# Editing a minibinder against MraZ

The target is the transcriptional regulator MraZ from Bacillota.

Target sequence: MFIGEYQHAIDSKNRIIIPSKFREELGDAFILTKGLDGCLYAYTMEEWKLLESKLKKLPLTNRNARAFVRFFFSGANEVTVDKQGRSLVPQNLLEYASINKEIVSIGVSTRIEIWSKEKWKEYNESDIDMDGIAEQMSELLI

Starting binder sequence: GMSLRDMSPEDRRANLRVMIFLAKELGYYGRDGRLLRLLAEAKAVTTTDDDERIARVAADVDDFFARLLRRRR

Folding the sequences together gives this model.
């Protein structure tokens, strides 16, 4: 289970140091893909296999549902963690997430989200109706 | 691929369940909660026999995701 928020940076060789709190559970390799809010999602290999198996069973008869799944899988990359705890982030993912230097990694239970620090600040400063969101999440039993 | 307007009422209901599943599993939360409100309505209609309401909600959900995907390209 991933929890917490960690501020860190990408280096000049497009590598990030995986926060120590995440490293043991994340393992030596993980899946990195595009997140829906302009961030990156990181999944353990185990969680990725579970998600993949669930998605393969879906009756994707709708064009937009197939496009949504295609977007998610086409951005997915297996990434390794080196002996210093660093991972090379693919260039296309850096561009997607607008990551230049400063990043924030957050634990969201079954995944890690990696944000540019600027986008994370913008997201947190946006006009989000948290009371309305909480009410609607209760109706979805989330 | 097939659009929601070409689907039977039963297929629209199944597609709504797929879209709810995707939003839940991927943890997507819109900035203003609009997606969450729409998904709550979608969940409510999947248990009804009101085919006209199901069709309206299915079209709204499909349109929302289509706009979202265009912005992320």
């Amino acid at each position: 289970m991933f929890i917490g928020e960690y501020q860190h940076a990408i280096d000049s060789k497009n590598r990030i140091i995986i926060p120590s709190k995440f490293r043991e559970e994340l393992g030596d390799a993980f899946i990195l893909t595009k997140g829906l809010d302009g961030c990156l999602y990181a999944y353990t290999m185990e969680e990725w296999k579970l998600l993949e198996s669930k998605l393969k069973k879906l009756p994707l008869t709708n064009r937009n549902a197939r496009a949504f799944v295609r977007f998610f899988f086409s951005g997915a990359n297996e990434v390794t963690v080196d002996k210093q705890g660093r991972s090379l982030v693919p260039q296309n993912l850096l561009e997607y997430a607008s990551i230049n230097k400063e990043i924030v990694s957050i634990g969201v239970s079954t995944r890690i989200e990696i944000w540019s620090k600027e986008k994370w600040k913008e997201y947190n400063e946006s006009d989000i109706d948290m009371d309305g969101i909480a009410e609607q999440m209760s109706e979805l039993l989330i | 691929g097939m659009s929601l307007r070409d689907m039977s009422p039963e297929d629209r209901r199944a597609n709504l369940r797929v879209m709810i599943f995707l939003a839940k599993e991927l943890g997507y939360y819109g900035r203003d909660g609009r997606l969450l409100r729409l998904l709550a309505e979608a969940k409510a209609v999947t248990t009804t026999d009101d085919d006209e309401r199901i069709a309206r909600v299915a079209a709204d959900v499909d349109d929302f995701f289509a706009r979202l995907l265009r912005r992320r390209r």

All structures and outcomes here are computed predictions, untested by experiment.

1. What does p.Ala66Thr do in the binder's third helix? Predicted binding is unchanged from the reference, the best design so far and here the starting one. Ala66 only grazes target Asn64, whereas the threonine hydroxyl hydrogen-bonds to it. Binder Asp62 stops packing against that same asparagine, which may cancel the gain. Only edits that outperform the reference are kept.

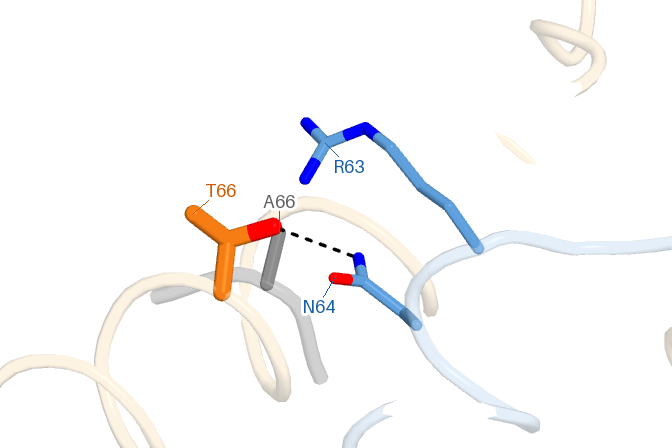
The p.Ala66Thr edit, with the old side chain gray, the new one orange, and target Arg63 and Asn64 blue. Here and below, any dashes link polar atoms that lie close in one sampled model; the text goes by what most predictions agree on, which may be fewer bonds.

2. How does p.Tyr28Arg/p.Asp62Arg/p.Phe65Gln fare? The modelled interaction gets weaker. In the reference, loop residue Tyr28 rests on target Leu36, while in the third helix Asp62 hydrogen-bonds to target Asn62 and Asn64, and Phe65 meets target Phe68. Losing two rings or reversing a charge could matter, but the variant cannot be placed reliably.

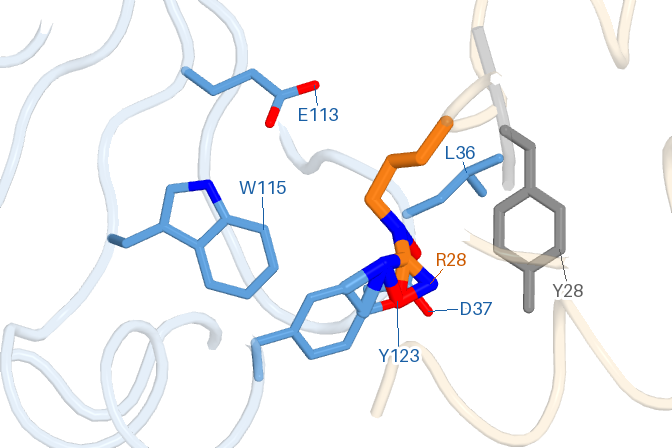
The p.Tyr28Arg edit with target Leu36, Asp37, Glu113, Trp115 and Tyr123.

3. What follows from p.Leu26Phe/p.Ile54Val/p.Ala55Leu? The set is predicted to be neutral. In the binder's first helix, Phe26 keeps leucine's contacts with target Leu51, Phe68 and Phe72 and adds Leu55, so this hydrophobic patch seems to have room for a ring. Binder positions 54 and 55 have no stable target contact before or after.

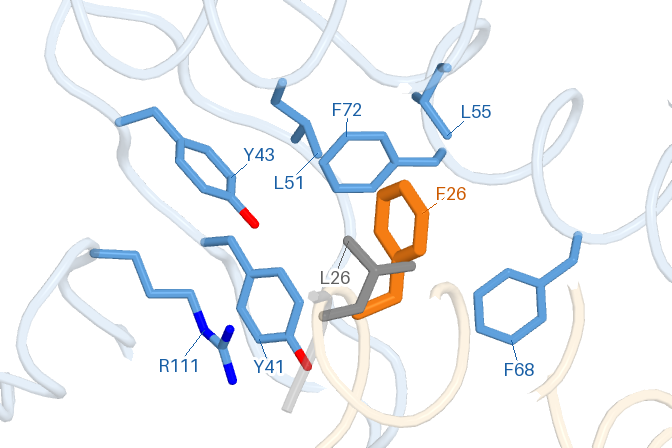
The p.Leu26Phe edit among target Leu51, Leu55, Phe68 and Phe72.

4. Does p.Asp32Asn/p.Arg37Thr make a difference? Predicted binding is essentially unchanged. The binder's new loop asparagine brushes target Asp37 and Tyr123. In the second helix, Thr37 gives up arginine's packing against target Gln136 but keeps the hydrogen bond, which comes from the backbone.

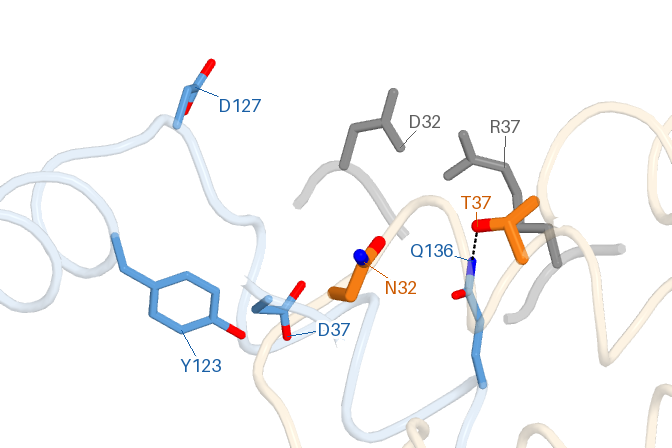
Edits p.Asp32Asn/p.Arg37Thr with target Asp37, Tyr123, Asp127 and Gln136.

5. What happens with p.Asp62Thr/p.Phe65Leu? The pair is predicted to impair binding. It removes the carboxylate that bonds to target Asn62 and Asn64, along with the ring against target Phe68. The new arrangement is uncertain, and this trial cannot separate the two edits.

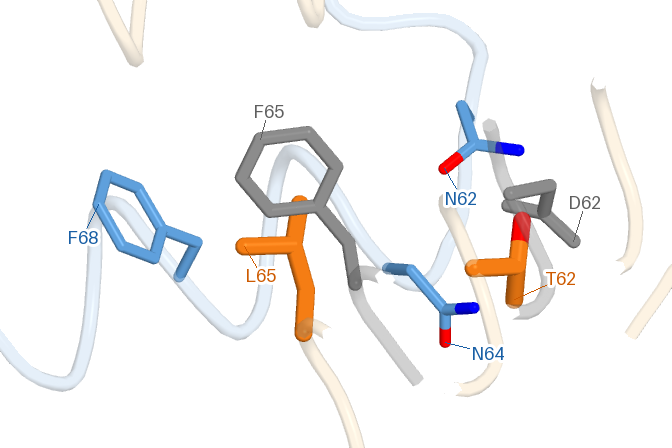
Edits p.Asp62Thr/p.Phe65Leu with target Asn62, Asn64 and Phe68.

6. And p.Asp62Ala by itself? Predicted binding is reduced. Alanine's methyl group cannot accept hydrogen bonds from target Asn62 and Asn64. Although no dependable pose emerges, this single edit shows that binder Asp62 matters, probably through those bonds.

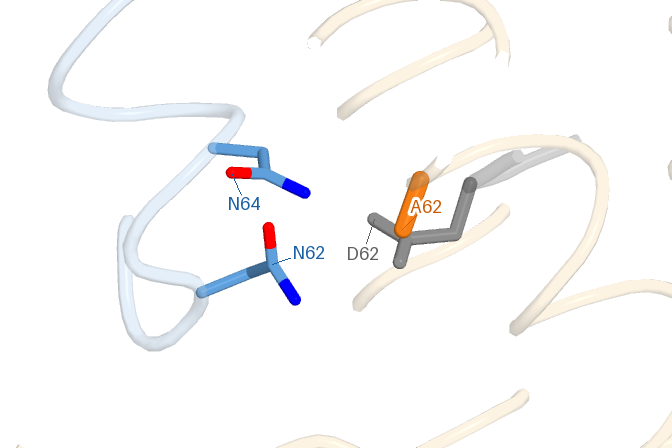
The p.Asp62Ala edit beside target Asn62 and Asn64.

7. How does p.Gly27Tyr/p.Asp62Leu/p.Leu69Glu compare? It is predicted to be deleterious. In the reference, loop residue Gly27 skims target Arg111, and third-helix Leu69 lies against target Ala67 and Phe68, a nonpolar surface ill suited to glutamate. The variant's contacts are uncertain, and losing binder Asp62 could alone account for the result.

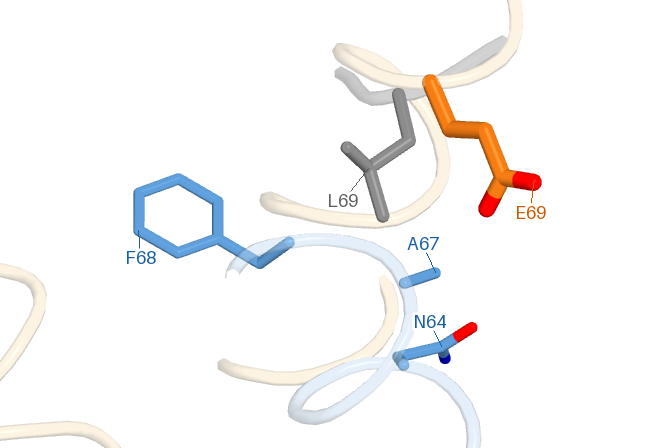
The p.Leu69Glu edit, laid onto the reference pose, with target Asn64, Ala67 and Phe68.

8. What is the effect of p.Phe21Met/p.Phe65Leu/p.Arg72Lys? Predicted binding stays about level. In the reference, first-helix Phe21 touches target Lys54 and Leu58, and Arg72, near the chain's end, hydrogen-bonds to the backbone of target Leu36. Each edit preserves hydrophobicity or charge, which may explain the tolerance, but there is no trustworthy pose to confirm it.

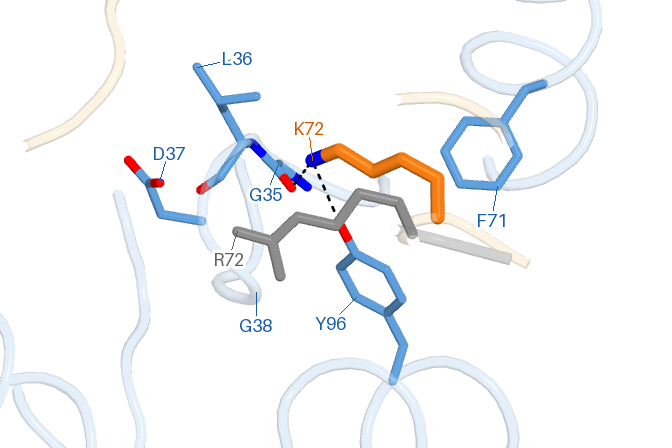
The p.Arg72Lys edit near target Leu36, Asp37 and Phe71.

9. Where does p.Leu26Ile/p.Leu39Ser/p.Asp62Met lead? To a weaker modelled interaction, with uncertain geometry. Isoleucine branches differently from the leucine in the hydrophobic patch, and serine removes the second-helix bulk that meets target Leu140. Binder Asp62 is again lost, so neither leucine edit can be judged separately.

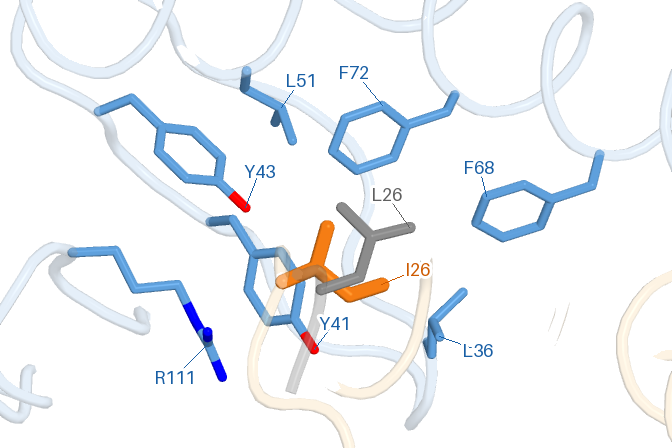
The p.Leu26Ile edit with target Tyr41, Leu51, Phe68 and Phe72.

10. What comes of p.Asn15Phe/p.Met19Phe/p.Asp32Asn? Predicted binding is improved, and all three edits enter the reference. In the first helix, Phe15 lies against target Asn62 as asparagine does, while Phe19 loses methionine's contact with target Ala65. Binder Asn32 lightly touches target Asp37 and Tyr123. Elsewhere, packing is gained at target Ala65 and Phe68 and lost at Leu36 and Met137. These mixed changes do not clearly explain the gain.

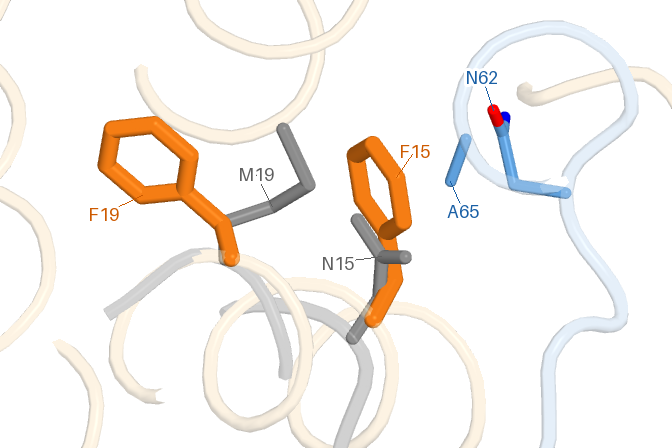
Edits p.Asn15Phe/p.Met19Phe with target Asn62 and Ala65.

11. How does this reference respond to p.Leu4Lys/p.Arg31Glu/p.Asn32Asp? The edits are predicted to impair binding. Binder Leu4 only grazes target Asn62, but loop residue Arg31 hydrogen-bonds to target Tyr123 and Asn124 and leans on Ile128. Two new negative charges near target Asp37 might be repelled, though the variant has no reliable placement.

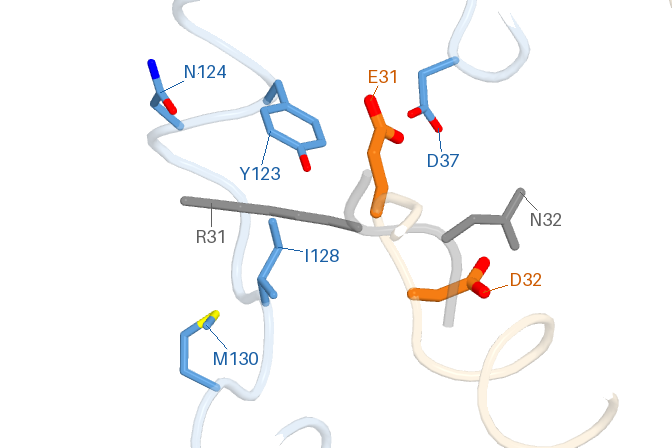
Edits p.Arg31Glu/p.Asn32Asp with target Asp37, Tyr123, Asn124 and Ile128.

12. What about p.Glu25Asn/p.Arg31Ala/p.Phe65Leu? Predicted binding is reduced. Uncharged asparagine cannot keep the salt bridge from first-helix Glu25 to target Lys54, and alanine lacks arginine's reach toward target Asn124 and Ile128. Leucine offers less surface to target Asn64, Ala65 and Phe68. With the pose in doubt, any of these may contribute.

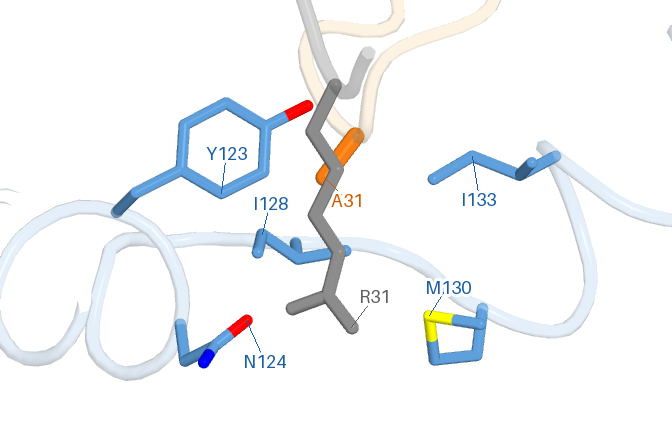
The p.Arg31Ala edit with target Tyr123, Asn124 and Ile128.

13. What does p.Leu26Phe do alone? It is predicted to be neutral. The ring again reaches target Leu55, and the residue's backbone adds a hydrogen bond to target Arg111. Leucine apparently covers this patch well enough already.

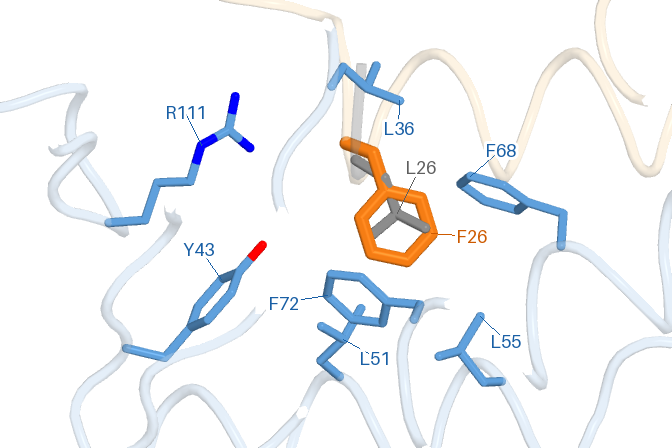
The p.Leu26Phe edit with target Leu51, Leu55, Phe68, Phe72 and Arg111.

14. Does p.Gly30Ser/p.Ala66Ser shift the balance? The modelled interaction holds about steady. Binder Ser30 adds a hydrogen bond from the loop to target Asp37, while Ser66, like alanine, scarcely meets target Asn64. The new bond may do little more than replace one to water.

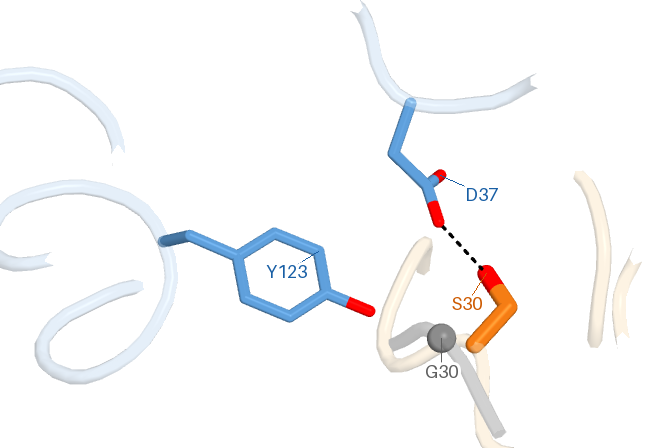
The p.Gly30Ser edit beside target Asp37 and Tyr123.

15. What happens when p.Phe15Asn restores the starting residue? The edit is predicted to be beneficial and joins the reference. The ring merely rests on target Asn62, whereas the amide hydrogen-bonds to it, plausibly a better match for this polar spot. Binder Val18 also gains contacts with target Asn62 and Ala65, although binder Met2, Met7 and Phe21 lose some of theirs.

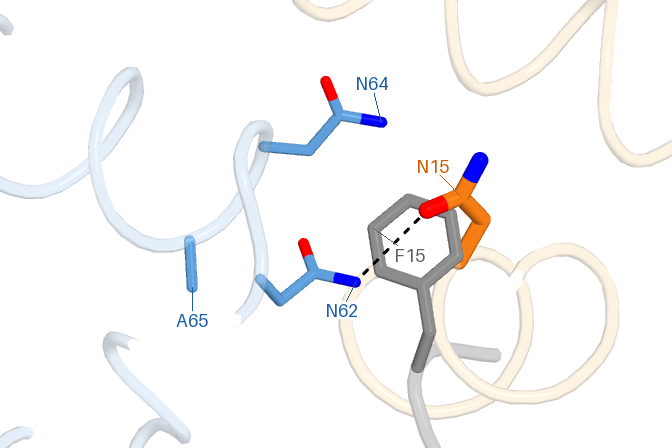
The p.Phe15Asn edit with target Asn62, Asn64 and Ala65.

16. How does p.Leu26Phe/p.Asn32Asp/p.Ile54Val turn out? Predicted binding is unchanged. Binder Phe26 adds packing with target Tyr41 and Leu55, Asp32 loses asparagine's backbone hydrogen bond to target Tyr123, and Val54 makes no lasting contact. The effects may cancel, or each may be small.

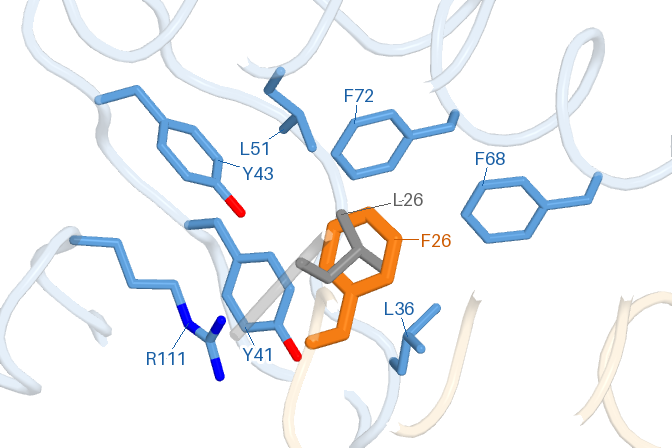
The p.Leu26Phe edit with target Leu36, Tyr41, Leu51, Phe68 and Phe72.

17. What results from p.Phe19Met/p.Arg31Pro? The modelled interaction gets much stronger, and this variant becomes the reference. Neither new residue touches the target steadily, and arginine's bonds to target Tyr123 and Asn124 disappear. The binder shifts: its Asp11 now hydrogen-bonds to target Asn62 and its Ala14 meets target Pro59 and Asn62, while its Val18 and Leu22 lose some packing. Proline may stiffen the loop in a helpful shape, but its share cannot be separated from methionine's.

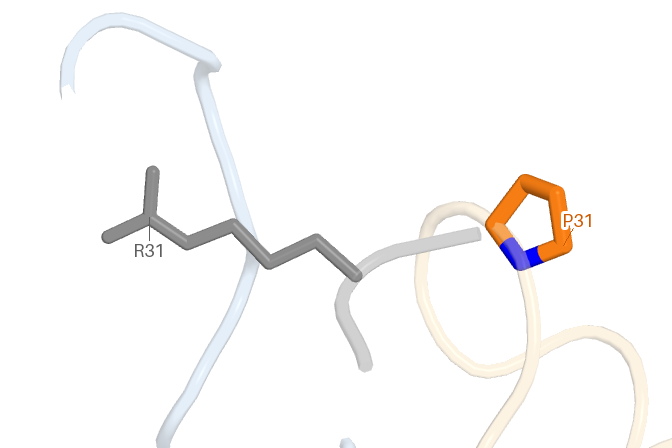
The p.Arg31Pro edit, with the old binder laid onto the new pose and no target residue near enough to draw.

The design from trial 17 is the best overall, with predicted binding greatly improved over the start and a confidently modelled interface. Because positions 15 and 19 have reverted, its net change is p.Arg31Pro/p.Asp32Asn.

Final binder sequence: GMSLRDMSPEDRRANLRVMIFLAKELGYYGPNGRLLRLLAEAKAVTTTDDDERIARVAADVDDFFARLLRRRR

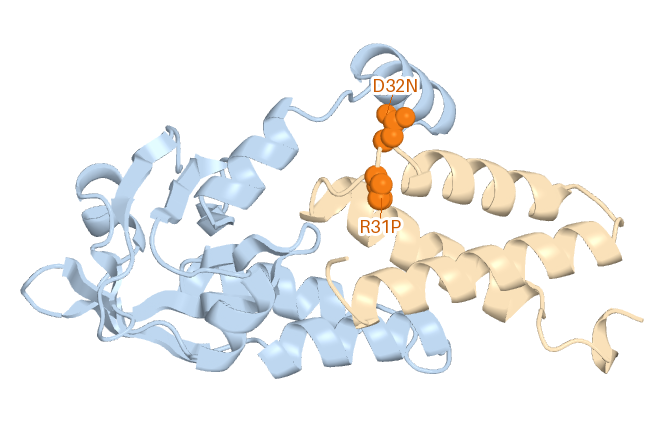
The final complex, with the target pale blue, the binder pale orange and the side chains changed from the start as orange spheres.

The predictions favor hydrogen-bonding partners for target Asn62 and Asn64, supplied by binder Asp11, Asn15 and Asp62. Single edits support asparagine over phenylalanine at 15 and aspartate over alanine at 62. In the binder's loop, they favor Pro31 with Asn32, possibly for reasons of shape.

Much of the remaining modelled interface calls for hydrophobic side chains. Binder Val18, Phe21, Leu22 and Leu26 cover the surface around target Leu51, Leu58 and Phe68, with binder Glu25 pairing with target Lys54 alongside. Leucine and phenylalanine serve about equally at 26. Binder Tyr29, Leu36 and Leu39 cover target Ile133, Met137 and Leu140, and binder Leu69 meets target Ala67, Phe68 and Phe71.

Above all, the predictions argue against replacing binder Asp62, since every variant lacking it fares worse. Polar residues at binder positions 39, 65 and 69, glutamate at 31 and loss of Glu25 also deserve caution, though that evidence comes only from combined edits. An extra contact does not by itself promise better predicted binding.